# Mutations at the interface of a nanobody and a CopG family protein

## The starting interface

The starting design was a 116-residue nanobody (VHH) modelled against a largely helical surface of its target, a CopG family ribbon-helix-helix protein from Actinomycetota.

Target sequence: MAGSKQFSVRVATPVFAALERRAREAGESRTALVERYIDEGLRLDAHPRIWFREAGAARRPAILGTRLDVWQVIETIRQNNNSVVEAAEYLEVPLGHVEACVGYYVEYKDEIDEWTAREQEAAEQAETAWRRSHELFA

Starting design: QVQLQESGGGLVQPGGSLRLSCAASGDISTLKALGWYRQSPGKQRELVATIFSDGLTFHVYSVKGRFTISRENAKNAWYLQMNSLKPEDTGVYYCHALDRDRGHSWGQGTQVTVSS

This is the structural model for those sequences.
């Protein structure tokens, strides 16, 4: 059974106002936003070469300073003989950044695998829709 | 929930070998990842090698060809064979396991010192 722990903090008034504004803009409750900030902050401390980018309604981990998602890097490693060197050459990114993605994957494997599955499903749906569109006008 | 105990660390000369062992208190066959990390003084713990549940095996480039991770499910153990050791490999080595839902387990650490 997963546990949770409740605690309280005091923040400066301007910080609280900024938090309220961000929650409204993001369409999240203040509690959800605080939980995400804590979680992401701790992840960034442990994985400083990763960042969280917004892609539509979702946030996804990627190599810092790029739009190359962690799930894409892991799949590229698999497709390149499980070699981080070959994957780094293929992606044209520094070897250390590819290794950082593996370090992140060790801790968040299920989340990244879920991203991979979701993206594979989306690609299949797009191909099906394109084929149907092509058949309608063929 | 899984308790981990490292063994096999020590002092070796450059070019020498060590075999680290991690013994787990329970069944390791269902764990999502089994790994080894190391930490030099004043630095963050860094990944050295890991075996994922789907068969992916990874070694960081700095140890590729010199270190080999392996597992023995029947003994609830995994290993790090470290060959051709260098002074830069000096540090505290921790075994690591990832259980379901991001449950992390760490050993207490074993010191590896490679004197130059």
């Amino acid at each position: 059974m997963a546990g949770s722990k409740q605690f309280s903090v005091r923040v400066a008034t301007p910080v609280f106002a900024a938090l309220e504004r961000r929650a409204r803009e993001a369409g999240e409750s203040r509690t959800a936003l605080v939980e995400r900030y804590i979680d992401e902050g701790l992840r960034l401390d442990a994985h400083p070469r990763i960042w969280f980018r917004e892609a539509g309604a979702a946030r996804r981990p990627a190599i810092l300073g790029t739009r190359l998602d962690v799930w894409q890097v892991i799949e590229t490693i698999r497709q390149n003989n499980n070699s981080v060197v070959e994957a780094a050459e293929y992606l044209e990114v520094p070897l250390g950044h590819v290794e950082a993605c593996v370090g992140y994957y060790v801790e968040y494997k299920d989340e990244i695998d879920e991203w991979t599955a979701r993206e594979q499903e989306a690609a299949e749906q797009a191909e099906t829709a394109w084929r149907r569109s092509h058949e309608l006008f063929a | 929930q899984v308790q981990l105990q490292e063994s096999g660390g020590g002092l070796v000369q450059p070019g020498g070998s060590l075999r680290l062992s991690c013994a787990a208190s329970g069944d390791i066959s269902t764990l999502k990842a089994l790994g080894w990390y190391r930490q030099s003084p004043g630095k963050q713990r860094e990944l050295v090698a890991t075996i994922f549940s789907d068969g992916l095996t990874f070694h960081v480039y700095s140890v590729k060809g010199r270190f080999t991770i392996s597992r023995e499910n029947a003994k609830n153990a995994w290993y790090l064979q470290m060959n051709s050791l260098k002074p830069e490999d000096t540090g505290v080595y921790y075994c690591h396991a990832l259980d379901r839902d991001r449950g992390h387990s760490w050993g207490q650490g074993t010191q590896v010192t490679v004197s130059s």

The binder's CDR2 supplied much of the interface, with Phe52 and Phe58 lying along the target helix that carries Val102, Tyr105 and Val106. Nearby framework residues, CDR1 and CDR3 added further contacts. Numbering is sequential along each chain and follows no antibody scheme.

All structures and changes in binding were computed, and none was checked by measurement. Each mutant was made from the best design so far, the incumbent, and compared with it.

## CDR1 and the helix-facing side of CDR2

The first mutant changed binder lysine 32, which formed a salt bridge with target Asp110, to aspartate. The mutation was predicted to be roughly neutral for binding and was not kept. Asp32 rested against target Lys109, close to the like charge of Asp110. Tolerance of this charge reversal suggested that the original bridge contributed little.

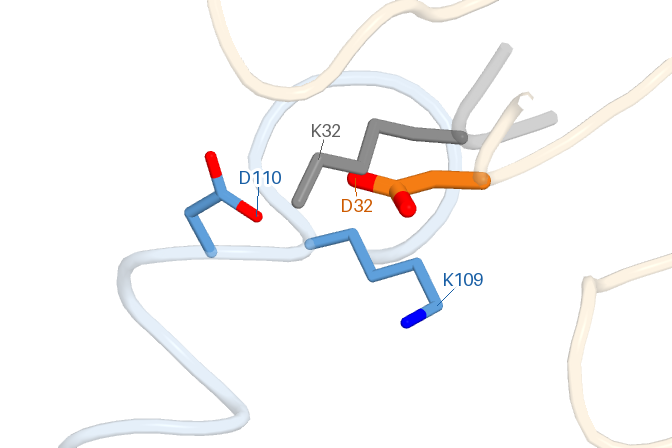
Lysine 32 to aspartate beside target Lys109 and Asp110, with the old side chain gray, the new one orange and target residues blue. Only one of the repeated predictions is pictured each time, with dashes for its possible hydrogen bonds; the description keeps to bonds found in a majority of the models.

Binder phenylalanine 52, which packed against target Val102, Tyr105, Val106 and Lys109, was changed to glutamate. Against the incumbent, the mutant lost on predicted affinity. It could not be placed reliably on the target, probably because a charged group suited this largely nonpolar patch poorly.

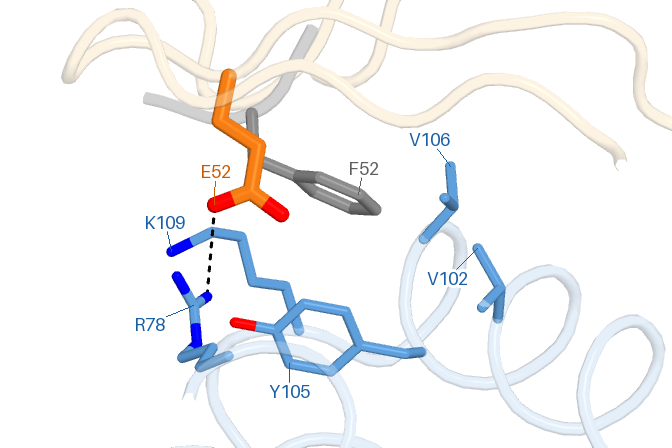
Phenylalanine 52 to glutamate, with target Val102, Tyr105, Val106 and Lys109.

## Contacts near target Glu107 and Asn82

In CDR3, histidine 104, which lay against target Glu107, was changed to arginine. The predicted outcome was a gain of affinity, and the mutant became the incumbent. Arg104 formed a hydrogen bond to the Glu107 backbone, which may have helped in this version of the interface.

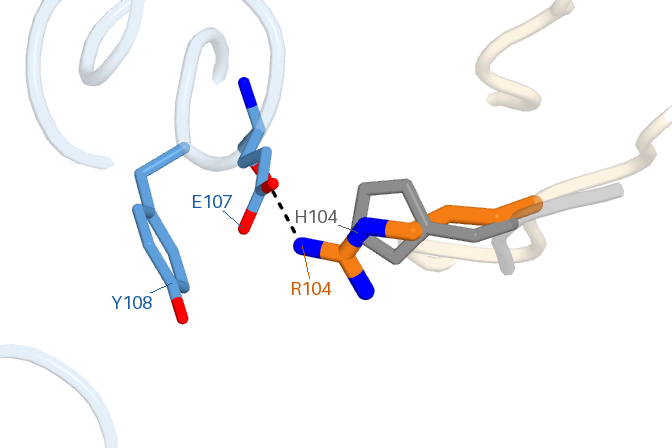
Histidine 104 to arginine, with target Glu107 and Tyr108.

In CDR2, leucine 56, which touched target Asn82, was changed to phenylalanine. The mutation was computed to stabilize binding and was carried forward. Phe56 retained the Asn82 contact and also reached target Ile77, while binder Arg104 lost its backbone hydrogen bond. The larger ring probably covered more nonpolar surface.

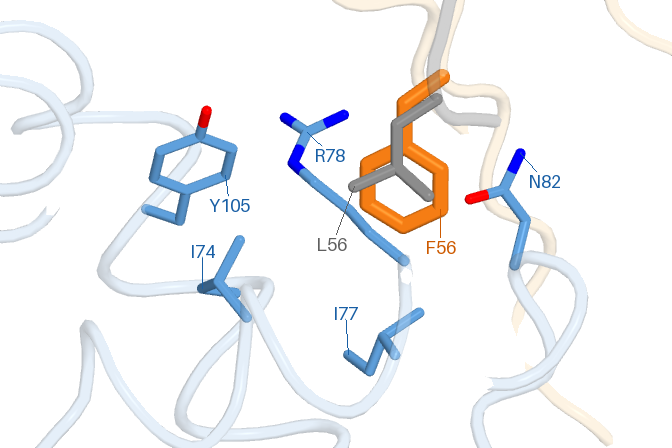
Leucine 56 to phenylalanine, with target Ile74, Ile77, Arg78, Asn82 and Tyr105.

Binder arginine 104, which now packed against target Glu107 and formed a salt bridge with it, was returned to histidine. This mutant trailed the incumbent in predicted affinity, so arginine stayed. His104 touched Glu107 and hydrogen-bonded to its backbone, which apparently did not make up for the charge pair in this pose.

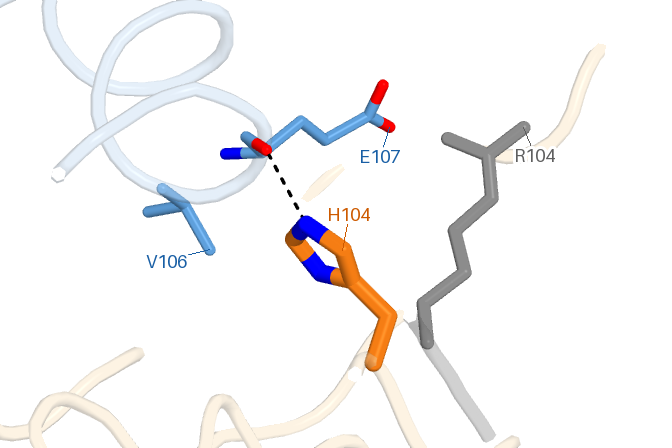
Arginine 104 to histidine, with target Val106 and Glu107.

## Polar side chains of CDR3 and CDR2

Binder histidine 96, which only grazed target Val106, was changed to serine. The prediction was a large loss of affinity, and no dependable pose emerged. So marginal a contact did not explain the result, although the histidine may have supported the shape of CDR3.

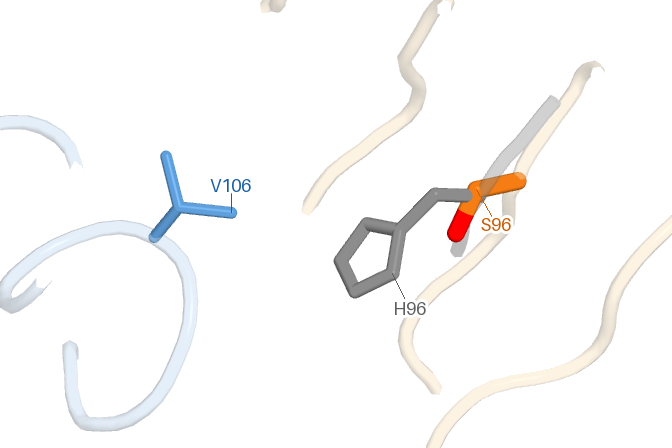
Histidine 96 to serine, with target Val106.

Binder arginine 102 was changed to leucine. The arginine had formed a salt bridge with target Asp39 and leaned on Tyr108, near the like charge of Arg43. The computed verdict was strongly destabilizing for binding. Leu102 merely brushed target Glu107, suggesting that the lost bridge and packing had outweighed any repulsion.

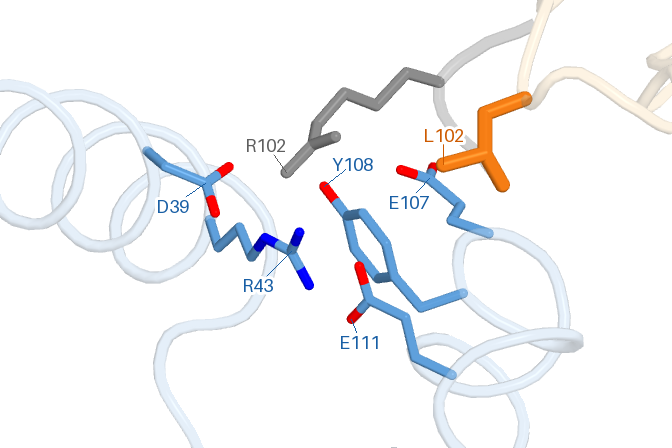
Arginine 102 to leucine, with target Asp39, Arg43, Glu107 and Tyr108.

Binder aspartate 101 was changed to asparagine. The aspartate had hydrogen-bonded to the backbone of target Lys109, Asp110 and Glu111, and had touched Tyr108 and both acidic residues. The mutant fell behind the incumbent on predicted affinity. Asn101 held no lasting contact, so the carboxylate's backbone bonds were probably worth more than the cost of nearby negative charges.

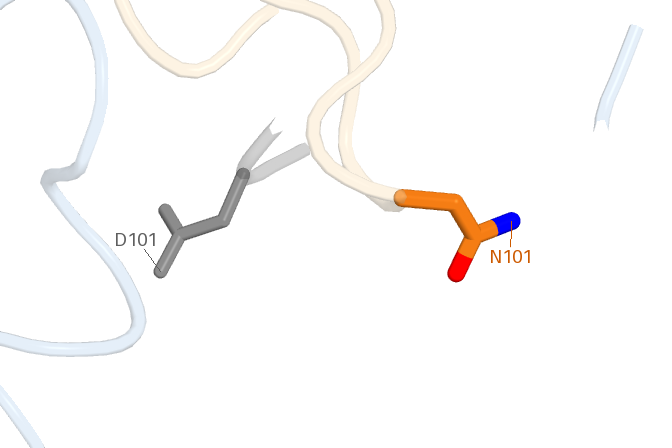
Aspartate 101 to asparagine, with the old binder overlaid on the new pose and no target residue near enough to draw.

In CDR2, aspartate 54, which formed a salt bridge with target Arg78, was changed to glycine. A loss of affinity was predicted, and the incumbent again stood. Gly54 had no consistent partner on the target. Removal of the charge pair was the likely cause, perhaps together with added loop flexibility.

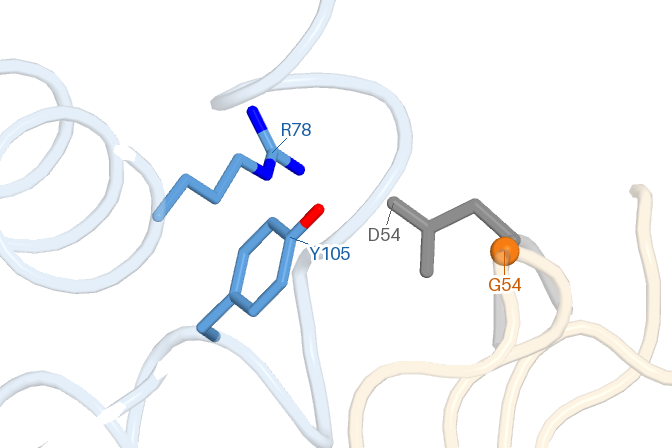
Aspartate 54 to glycine, with target Arg78 and Tyr105.

## The surface around target Val102 and Val106

Binder phenylalanine 58, which contacted target Val84, Glu99 and Val102, was changed to isoleucine. The mutation was predicted to stabilize binding and joined Phe56 and Arg104 in the incumbent. The pose shifted, and Ile58 settled against target Ile77, Val102 and Tyr105.

Binder Asp54 exchanged its salt bridge with target Arg78 for one with Lys109. There were apparent costs: binder Thr50 and Phe52 lost contact with target Val106 and Val102, respectively, while binder Glu46 and Asp54 approached the like charges of target Glu99 and Asp113. The smaller, branched side chain may have allowed a better overall fit that offset them.

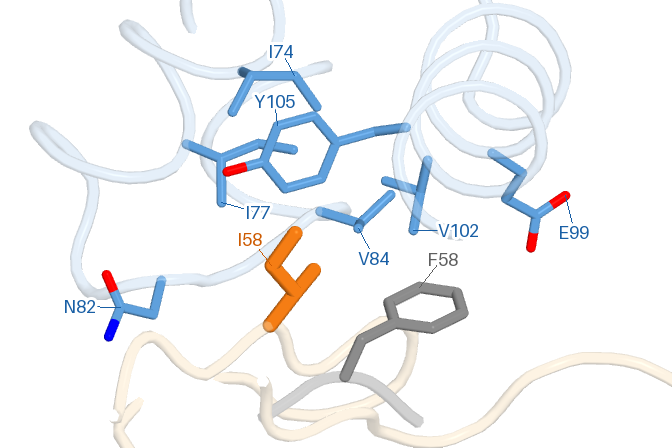
Phenylalanine 58 to isoleucine, with target Ile77, Val84, Glu99, Val102 and Tyr105.

In CDR3, leucine 98, which lay against target Val106 and Glu107, was changed to asparagine. The mutant roughly tied with the incumbent on predicted affinity and was not adopted. Asn98 kept only the Val106 contact, and binder Ala33 gained one there. Binder Arg100 replaced Arg102 beside target Tyr108 and Arg43, so gains and losses may have cancelled.

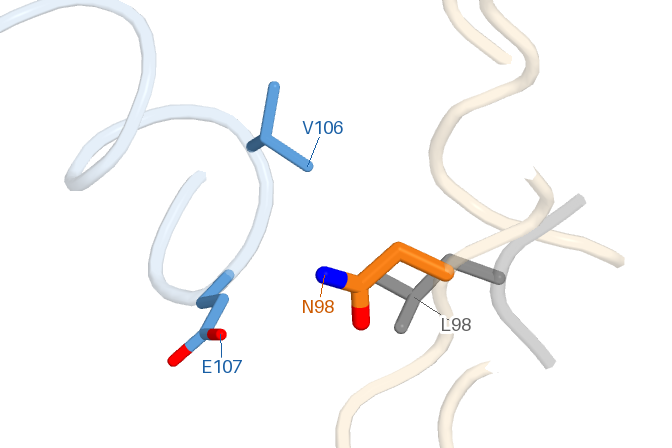
Leucine 98 to asparagine, with target Val106 and Glu107.

## The end of CDR2

Binder histidine 59, whose backbone hydrogen-bonded to the backbone of target Asn82 and Val84, was changed to phenylalanine. The predicted outcome was a large loss of affinity. Phe59 preserved the same bonds, so the contacts left the loss unexplained.

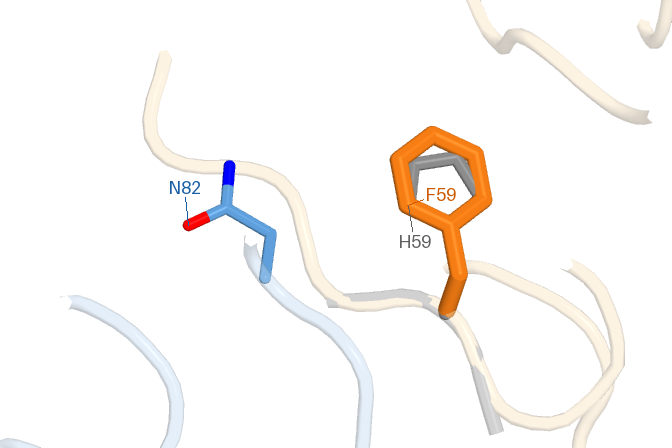
Histidine 59 to phenylalanine, with target Asn82.

Binder isoleucine 58, seated against target Ile77, Val102 and Tyr105, was changed to glutamine. The mutation was computed to be strongly destabilizing for binding. The mutant's placement was uncertain, plausibly because a polar amide was costly to bury where both phenylalanine and isoleucine had been accommodated.

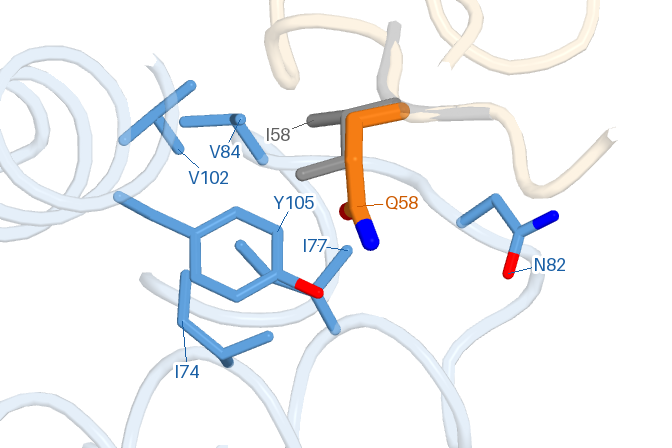
Isoleucine 58 to glutamine, overlaid on the earlier design's pose, with target Ile77, Val102 and Tyr105.

## Along target Tyr105 to Lys109

Binder arginine 104, still in a salt bridge with target Glu107, was changed to valine. The mutant was about level with the incumbent in predicted affinity and was not kept. Val104 made no persistent contact, implying that the bridge offered little net benefit in the shifted pose.

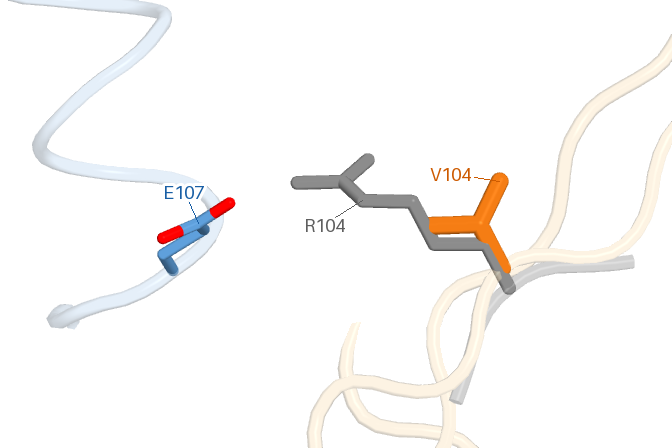
Arginine 104 to valine, with target Glu107.

Binder phenylalanine 52, now resting on target Tyr105, Val106 and Lys109, was changed to leucine. A large loss of affinity was predicted, and the model gave no trustworthy pose. Together with the glutamate result, this suggested that the site needed the ring's size or flat shape as well as its nonpolar character.

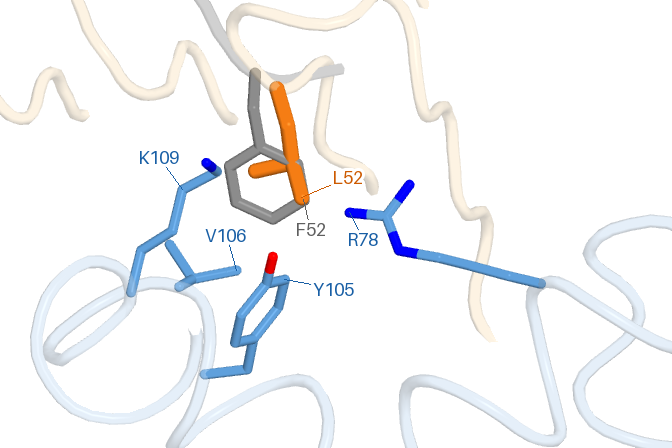
Phenylalanine 52 to leucine, with target Arg78, Tyr105, Val106 and Lys109.

Binder arginine 104, paired with target Glu107, was again changed to histidine, this time with Ile58 present. The mutation was predicted to stabilize binding and was kept. His104 barely reached Glu107, while binder Arg102 lost both its packing against target Tyr108 and its proximity to Arg43. Relief of that repulsion may have helped, but the contacts did not clearly explain the gain. The preference at position 104 appeared to depend on the rest of the interface.

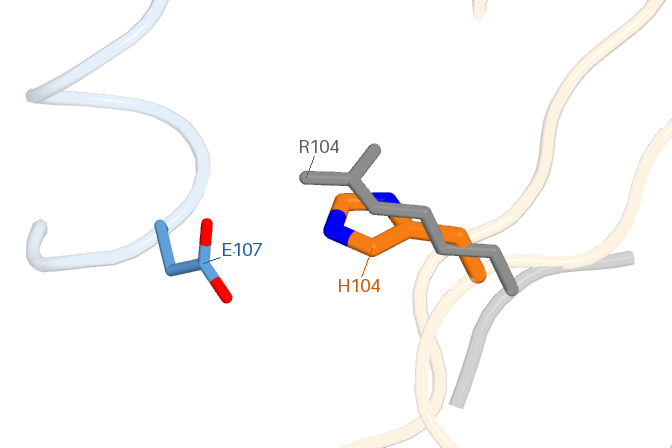
Arginine 104 to histidine, with target Glu107.

## The whole interface

This last mutant was the best design overall.

Final design: QVQLQESGGGLVQPGGSLRLSCAASGDISTLKALGWYRQSPGKQRELVATIFSDGFTIHVYSVKGRFTISRENAKNAWYLQMNSLKPEDTGVYYCHALDRDRGHSWGQGTQVTVSS

It differed from the start by only two mutations, leucine 56 to phenylalanine and phenylalanine 58 to isoleucine. Its predicted binding was nevertheless far better, and its interface was modelled with confidence.

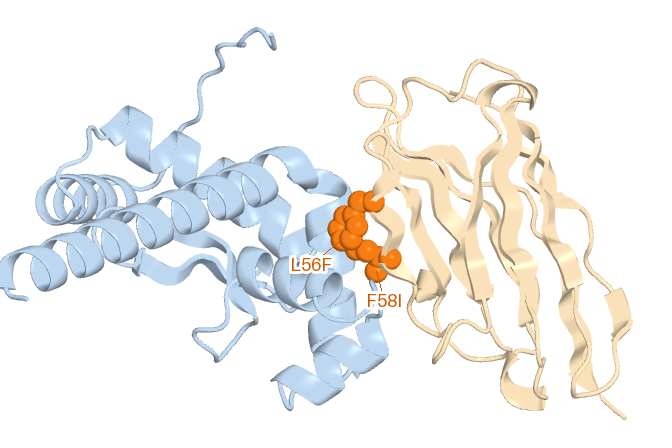
The final complex, with the target pale blue, the binder pale orange and the side chains that differ from the start as orange spheres.

The predictions favored a nonpolar core in the binder's CDR2. This comprised an aromatic ring at 52 against target Tyr105, Val106 and Lys109, another at 56 against Ile74, Arg78, Asn82 and Tyr105, and a branched aliphatic side chain at 58 against Ile77, Val102 and Tyr105. Beside it, binder Thr57 hydrogen-bonded to target Asn82, and the His59 backbone to Asn82 and Val84.

Around that core, the predictions favored keeping binder Asp54 and Arg102, which formed salt bridges when tested, and Asp101, which bonded to the target backbone, although only Asp54 was among the final contacts. Positions 32 and 98 tolerated the one substitution tried at each, and histidine was preferred at 104 in the final setting. The changes to avoid were polar side chains at 52 or 58, leucine at 52, and the replacement of His59 by phenylalanine or His96 by serine, two histidines that mattered more than their contacts suggested.